# Designing a nanobody against a TfoX/Sxy family regulator

The target is a transcriptional regulator of competence genes, TfoX/Sxy family, from Microbacteriaceae.

Target sequence: MSTSPGTVQFIEDQLGTLAIRTAAMFGEYGIYCDEKIVGLICDDTLFIKPSDAAAELFARTEPAPPYPGAKLYRRVPGEALEDREWLQEAVQATADALPTPPPKKPRTPRGAA

Starting nanobody, numbered sequentially along its chain: QVQLQESGGGLVQAGGSLRLSCTASGRTSGIVAMGWFRQAPGKEREFVATVYWAGDATDYADSVKGRFTISRDNAKNTVYLQMNSLKPEDTAVYYCAALYIDEDYGDEPYEYWGQGTQVTVSS

The predicted pose of the binder on its target:
């Protein structure tokens, strides 16, 4: 049910060369690359949205729902999370495969003044 | 979108009980979790309890475990917070919140919040 801020900071640090933003939601987090939502961080675990474009990269991940009743995302195991180059490639490929978001309603970003 | 309406707050003596309700309306099919947060005067808003809309997963702040119980009625789009053995330290504005995942917009997550309901526990 919850993700520690330390887990979020670690994931952000691993992705430091990418345009990453996280947003807190109910003690879990959405994670964005190039302002596209690429995954969720739930229960201290990173889940990346599946895509055909990143399928070979996802060989190191497992299909799993990030929360009860969810569709399947790609759960990133700890050893893959520590592989910075792989992680950055997987996240960027996921963002590149996502469509440009439509015009949106304002969101409440975590950490905004 | 989603609107949340709280009820059940009030004044109660220490050791007493209250039951809060929060009903969601609007586009509720995207709700994945609902919960309660509270804010006492001069303090940050804090987590109290959550329940996932599917399955039986619940979570509680340590300060309320064993005294508070969250439950849901999906047919009524309602969550409840049963608060027993209330203490003056439980005095706060209690906010209902919902985590919503918008599958129409690429699984974009949203938070919706109620207006809050005052709970006052006197000694």
């Amino acid at each position: 049910m919850s993700t520690s801020p330390g887990t979020v900071q670690f994931i952000e640090d691993q992705l430091g060369t990418l345009a990453i933003r996280t947003a807190a939601m109910f003690g879990e987090y959405g994670i964005y690359c190039d302002e596209k939502i690429v995954g969720l961080i739930c229960d201290d675990t990173l889940f990346i949205k599946p895509s055909d474009a990143a399928a070979e990269l996802f060989a190191r991940t497992e299909p799993a729902p990030p929360y009860p009743g969810a569709k399947l995302y790609r759960r990133v195991p700890g050893e893959a999370l520590e592989d910075r180059e792989w992680l950055q490639e997987a996240v960027q490929a996921t963002a590149d495969a996502l469509p440009t978001p439509p015009p949106k309603k304002p969101r409440t970003p975590r950490g905004a003044a | 979108q989603v609107q949340l309406q709280e009820s059940g707050g009030g004044l109660v003596q220490a050791g007493g009980s209250l039951r809060l309700s929060c009903t969601a309306s609007g586009r509720t099919s995207g709700i994945v979790a609902m919960g309660w947060f509270r804010q006492a005067p001069g303090k940050e808003r804090e987590f109290v309890a959550t329940v996932y809309w599917a399955g039986d997963a619940t979570d509680y702040a340590d300060s309320v475990k064993g005294r508070f119980t969250i439950s849901r009625d999906n047919a009524k789009n309602t969550v409840y917070l049963q608060m027993n053995s209330l203490k003056p330290e439980d005095t706060a504005v209690y906010y209902c919140a919902a985590l919503y995942i918008d599958e129409d917009y690429g699984d974009e997550p949203y938070e919706y919040w109620g207006q809050g309901t005052q709970v006052t526990v006197s000694s």

All structures and effects on binding are computed, and none has been tested experimentally.

## CDR2 and the target's N-terminus

Q: Binder Asp59 rests against target Met1. If we make D59I, do we lose affinity?

A: No, predicted affinity is kept. Ile59 still touches Met1 and the binder shifts, but hydrophobicity alone seems to add little here. The starting design remains our baseline.

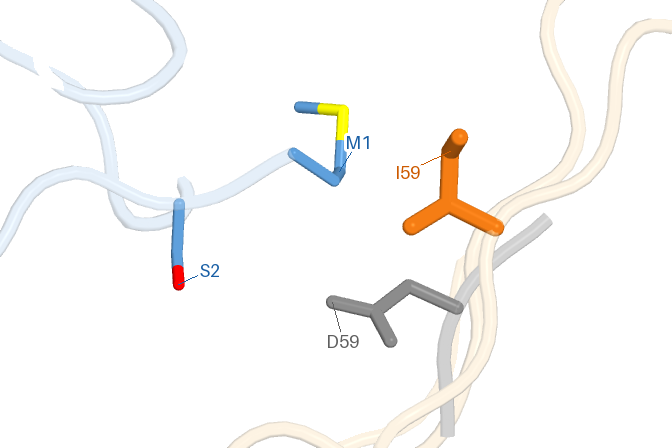
D59I beside target Met1 and Ser2, with the old side chain gray, the new one orange and target residues blue. These views use one predicted model apiece and draw its polar contacts as dashes; the text counts only contacts that most of the models share.

Q: Binder Ala57 grazes target Pro68, while Asp59 meets target Met1. Does A57V/D59F gain or lose affinity?

A: It gains predicted affinity and becomes the baseline. Val57 sits against Pro68, and Phe59 spans Met1 and Pro68. Covering this nonpolar patch probably helps, though neither change can be credited alone.

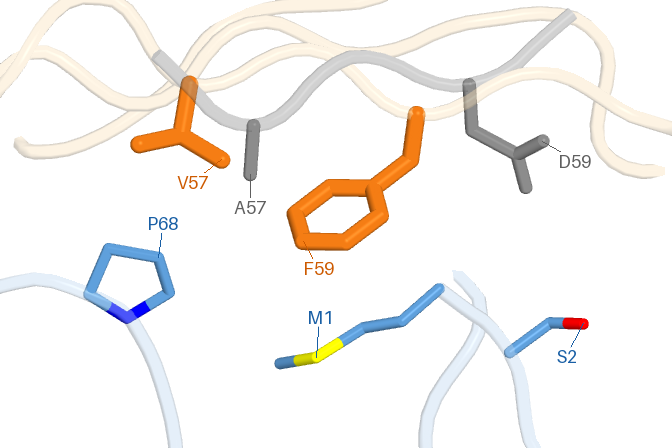
A57V/D59F with target Met1, Ser2 and Pro68.

## CDR1 and CDR3 around target Phe26 and beyond

Q: Binder Ala97 contacts target Phe26, which binder Ala98 only brushes. Which way does A97V/A98L move binding?

A: Downward, in the prediction. Val97 keeps Phe26, Leu98 finds no lasting partner, and binder Asp107 loses its packing against target Lys71. The added bulk may be what shifts the binder.

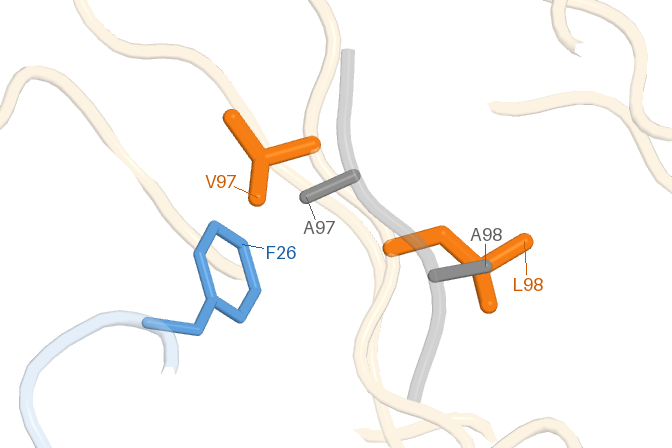
A97V/A98L with target Phe26.

Q: Binder Asp107 forms a salt bridge with target Lys71, and binder Glu111 skims target Ala24, Met25 and Phe26. Which binds more tightly, D107L/E111I or the baseline?

A: The baseline, by a wide predicted margin. The binder moves, with Leu107 meeting target Lys49 and Tyr73 and Ile111 meeting Phe26. Removing both acids near a basic surface is plausibly costly, but their shares are unknown.

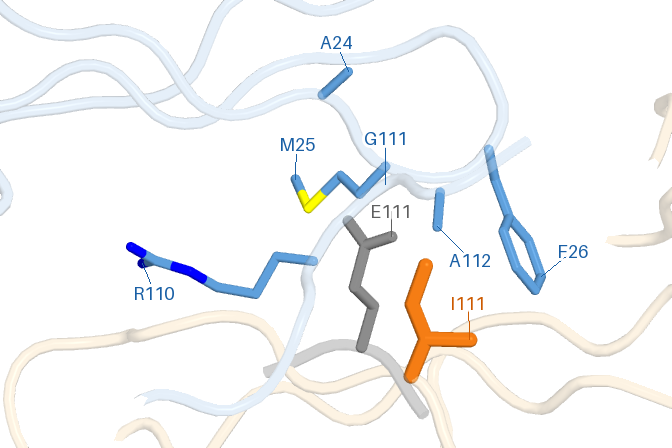
E111I with target Ala24, Met25 and Phe26.

Q: Binder Gly35 scarcely reaches target Phe26, and binder Tyr105 lies against target Pro102 and Lys105. Does G35A/Y105W make the binder stick better?

A: No, modelled binding worsens. Ala35 now contacts Phe26 while binder Thr50 loses it, and Trp105 keeps only Pro102. Either change could be responsible.

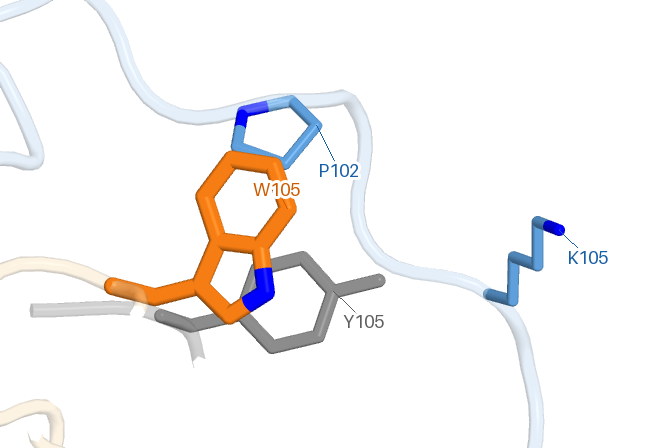
Y105W with target Pro102 and Lys105.

## CDR2 at target Tyr67 and Pro68

Q: Binder Tyr52 nestles against target Tyr67 and Pro68. Does Y52I cost us affinity?

A: Yes, predicted affinity falls sharply. The mutant cannot be placed reliably on the target, suggesting that a branched aliphatic side chain cannot replace the flat ring.

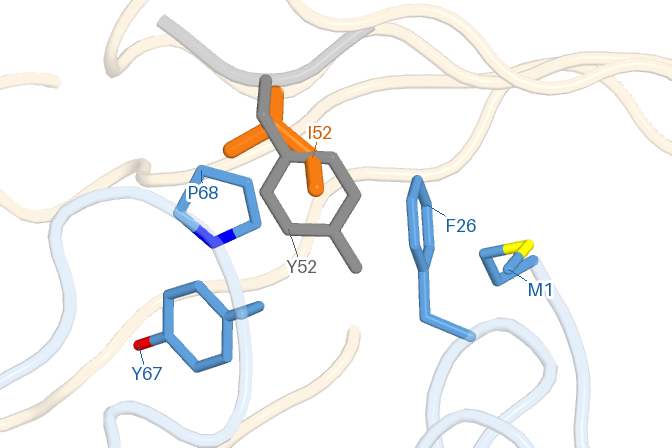
Y52I with target Met1, Phe26, Tyr67 and Pro68.

Q: Y52N puts a small polar residue in place of that same ring. Is affinity gained or lost?

A: Much is lost, by prediction. Again no dependable bound arrangement emerges, so polarity alone seems no substitute either.

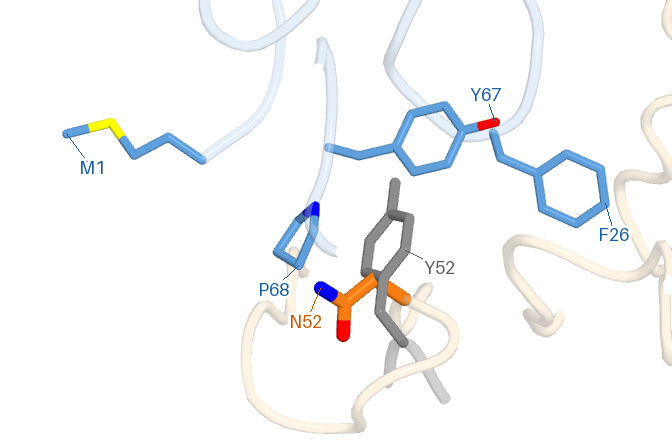
Y52N with target Met1, Phe26, Tyr67 and Pro68.

## The edge of CDR1

Q: Binder Gly26 has no persistent contact with the target. In which direction, if any, does G26A move binding?

A: Downward: computed binding deteriorates. Ala26 has no steady partner either, yet the binder shifts and its Asp107 gains a salt bridge to target Lys49. Local contacts do not explain the loss; the loop may need glycine's flexibility.

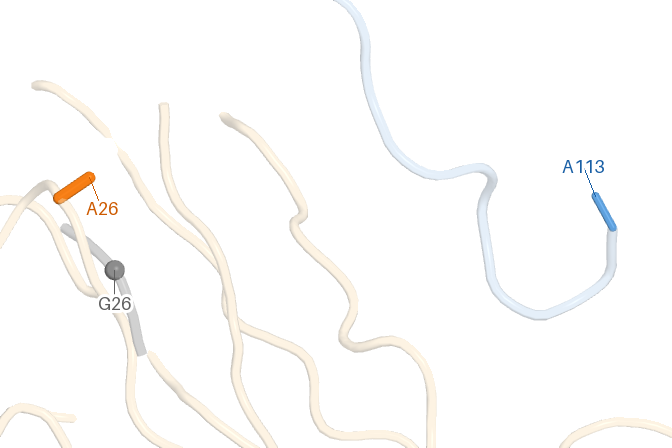
G26A with target Ala113.

## CDR3 along the target's tail and Phe26 loop

Q: Return to binder Tyr105, against target Pro102 and Lys105. Which binds more tightly, Y105W alone or the baseline?

A: Neither; their predictions look equivalent, so the baseline stays. Trp105 only brushes target Pro101 and Pro102. This points to G35A, alone or in combination, as the earlier pair's problem, perhaps through crowding of target Phe26.

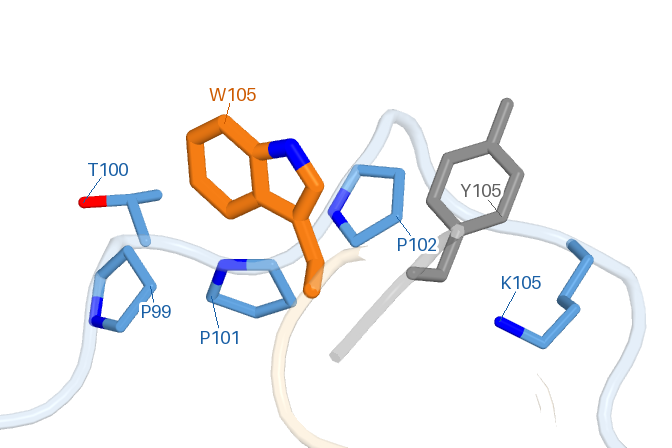
Y105W with target Pro101, Pro102 and Lys105.

Q: Binder Asp102 makes a salt bridge with target Arg107. Does D102E improve the grip?

A: No, predicted binding stays roughly level, and we keep Asp102. Glu102 hardly reaches Arg107, while binder Pro109 picks up target Leu40. The bridge may contribute little, or its loss may be offset.

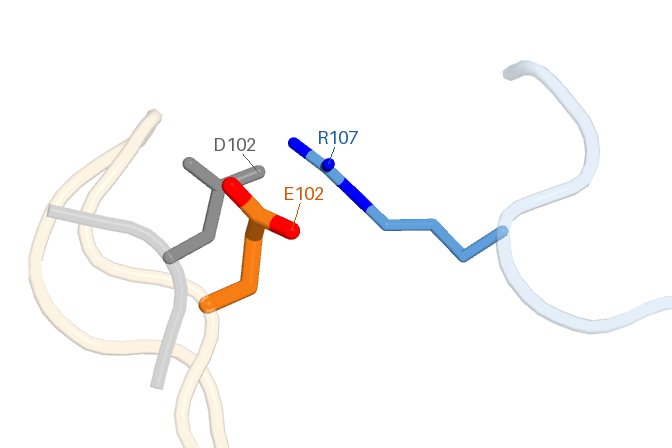
D102E with target Arg107.

Q: Binder Leu99 presses against target Phe26. If we make L99R, do we lose affinity?

A: Yes, predicted affinity falls, although Arg99 touches both Phe26 and target Tyr67. Placing a charge among these rings probably costs more than the added contact returns.

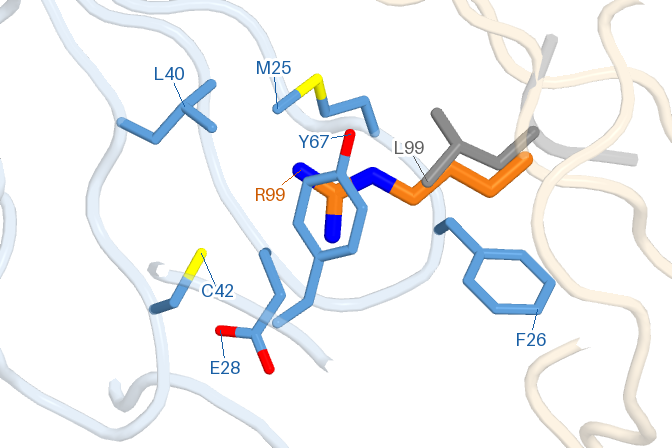
L99R with target Met25, Phe26, Glu28 and Tyr67.

Q: Y105R replaces the binder ring lying against target Pro102 and Lys105. Does this mutant gain or lose affinity?

A: It gains in the prediction and becomes the baseline. Arg105 keeps contact with Pro102 and hydrogen-bonds to its backbone, while binder Glu108 and Pro109 add packing against target Tyr32 and Leu40, respectively. A long, flexible donor probably reaches the tail's exposed carbonyl better than either ring.

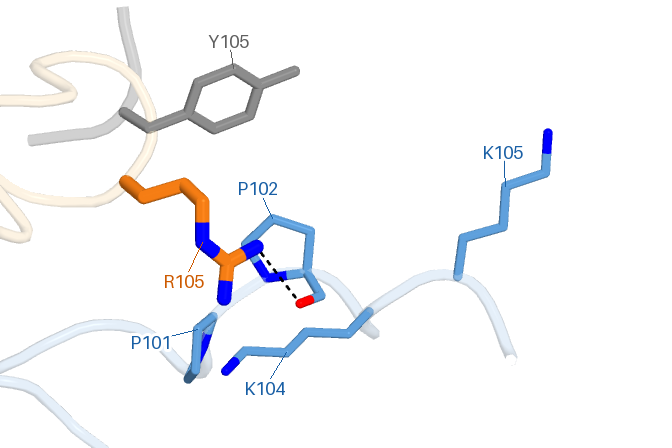
Y105R with target Pro101, Pro102, Lys104 and Lys105.

Q: In this baseline, binder Glu111 touches target Met25 and hydrogen-bonds to the backbone of target Phe26. Which way does E111D move binding?

A: Upward: modelled binding improves, and we carry the change forward. Asp111 keeps both interactions and also lies against Phe26, while binder framework residue Phe47 reaches target Met1 and Ser2. The shorter acid may let the surfaces sit closer.

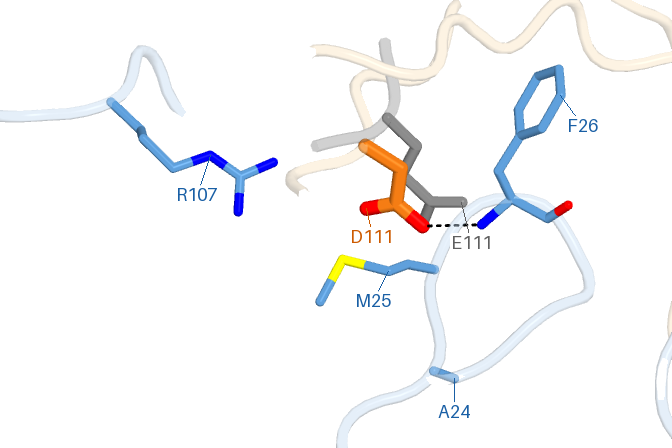
E111D with target Ala24, Met25, Phe26 and Arg107.

Q: Binder Glu108 touches and hydrogen-bonds to target Tyr32, while binder Tyr110 grazes target Met25 and Lys104. Which holds more tightly, E108F/Y110Q or the baseline?

A: The baseline is predicted to hold far more tightly. Phe108 merely skims target Ile37, and Gln110 has no stable partner. Losing the Tyr32 bond is a likely cause, though removing Tyr110 may also matter.

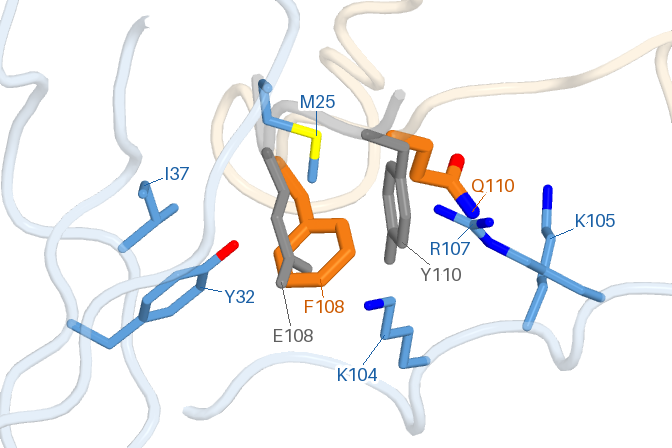
E108F/Y110Q with target Met25, Tyr32, Ile37 and Lys104.

## CDR2 over target Pro68

Q: Binder Tyr52 now contacts target Met1, Tyr67 and Pro68, and binder Val57 shares Pro68. Does Y52H/V57Y stick better?

A: No, predicted binding is much worse. His52 retains Tyr67 and Pro68, and Tyr57 retains Pro68, but Met1 slips away from both position 52 and binder Phe47. A looser hold on the target's N-terminus may contribute, though we cannot separate the changes.

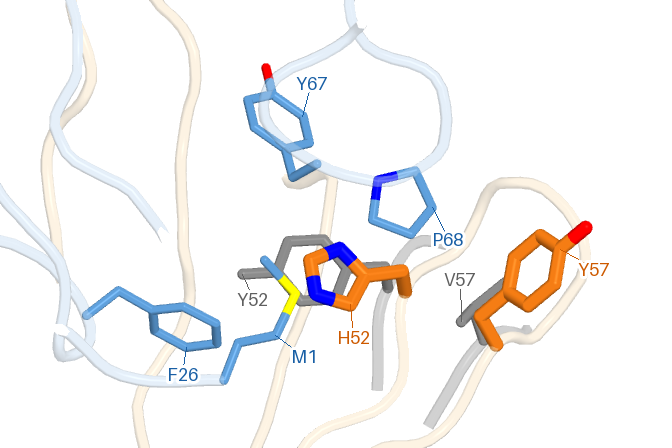
Y52H/V57Y with target Met1, Phe26, Tyr67 and Pro68.

## CDR3 and the target's backbone

Q: Binder Asp111 rests against target Met25 and Phe26, bonding to the latter's backbone. Do we lose affinity with D111T?

A: Yes, computed affinity drops steeply. Thr111 preserves those contacts, so they do not explain the result, but binder Phe47 and Tyr52 lose the target's N-terminus. The negative charge itself may matter.

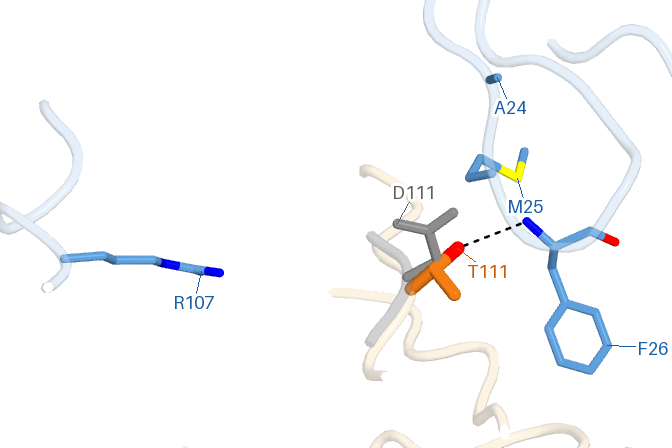
D111T with target Ala24, Met25, Phe26 and Arg107.

Q: Binder Arg105 contacts target Pro102 and Lys104 and bonds to the Pro102 backbone. Does the reversion R105Y gain or lose affinity?

A: It loses predicted affinity. Tyr105 touches both residues but lacks the hydrogen bond, supporting the idea that this bond gives arginine its advantage.

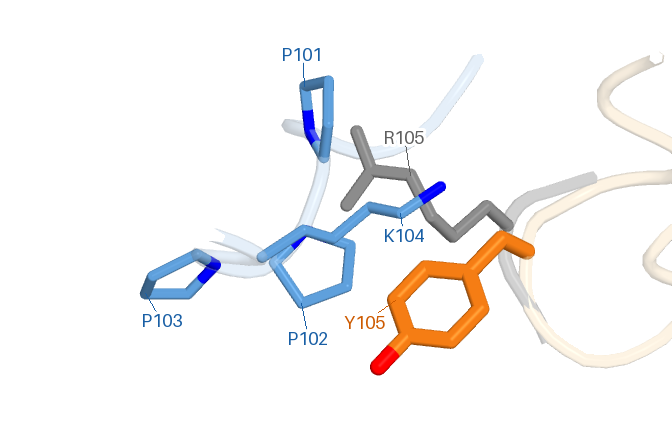
R105Y with target Pro101, Pro102, Pro103 and Lys104.

Q: Consider again binder Asp111, against target Met25 and bonded to the Phe26 backbone. Where does D111L take binding?

A: Far downward, in the prediction. Leu111 touches both residues without the hydrogen bond, and binder Phe37 and Phe47 lose contacts. Together with threonine and glutamate, this suggests that the site prefers a short carboxylate.

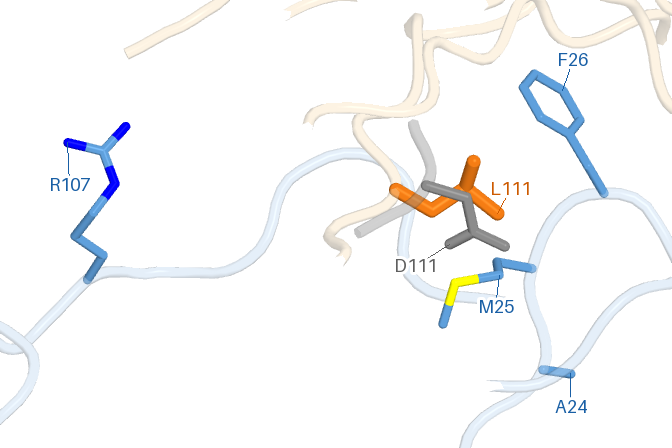
D111L with target Ala24, Met25, Phe26 and Arg107.

## CDR2 between target Met1 and Tyr67

Q: Binder Tyr52 sits among target Met1, Tyr67 and Pro68. Which binds more tightly, Y52R or the baseline?

A: The baseline, by a large predicted margin. The mutant has no trustworthy placement on the target. Like isoleucine and asparagine, arginine probably cannot supply the aromatic face that suits this patch.

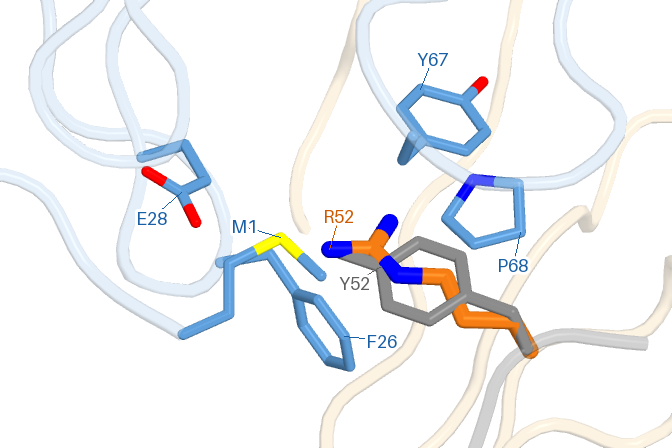
Y52R with target Met1, Phe26, Glu28, Tyr67 and Pro68.

## The whole interface

The best design carries A57V/D59F/Y105R/E111D and is predicted to bind far better than the starting nanobody.

Final sequence: QVQLQESGGGLVQAGGSLRLSCTASGRTSGIVAMGWFRQAPGKEREFVATVYWAGDVTFYADSVKGRFTISRDNAKNTVYLQMNSLKPEDTAVYYCAALYIDEDRGDEPYDYWGQGTQVTVSS

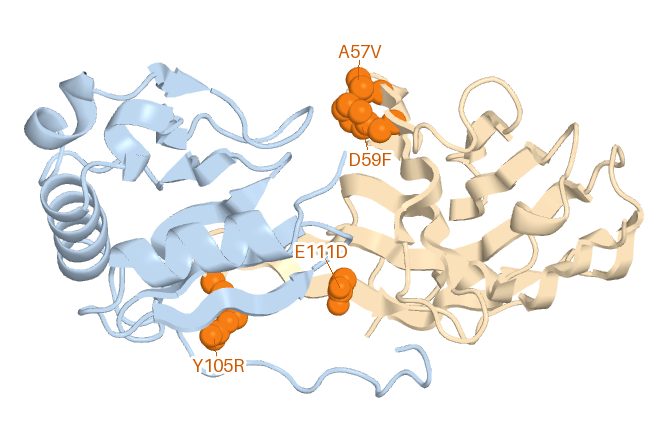
The final complex, with the target pale blue, the binder pale orange and side chains that differ from the start as orange spheres.

The predictions favor nonpolar cover over two target patches. Target Phe26 is surrounded by binder Ala33, Phe37, Thr50, Ala97 and Leu99. Target Met1, Tyr67 and Pro68 are best served by tyrosine at binder position 52, supported by Val57 and Phe59 together.

Around these patches, the predictions favor polar CDR3 residues: a short acid at 111 for the target Phe26 backbone, and arginine at 105 for the target Pro102 backbone. Binder Asp107 and Glu108, which pair with target Lys71 and Tyr32, also look worth keeping, although each is replaced only alongside another change.

In the binder, the predictions argue against replacing Tyr52 or Gly26, putting a positive charge at 99, adding bulk at 35 or at 97 and 98 together, and trading the interface acids for hydrophobic side chains.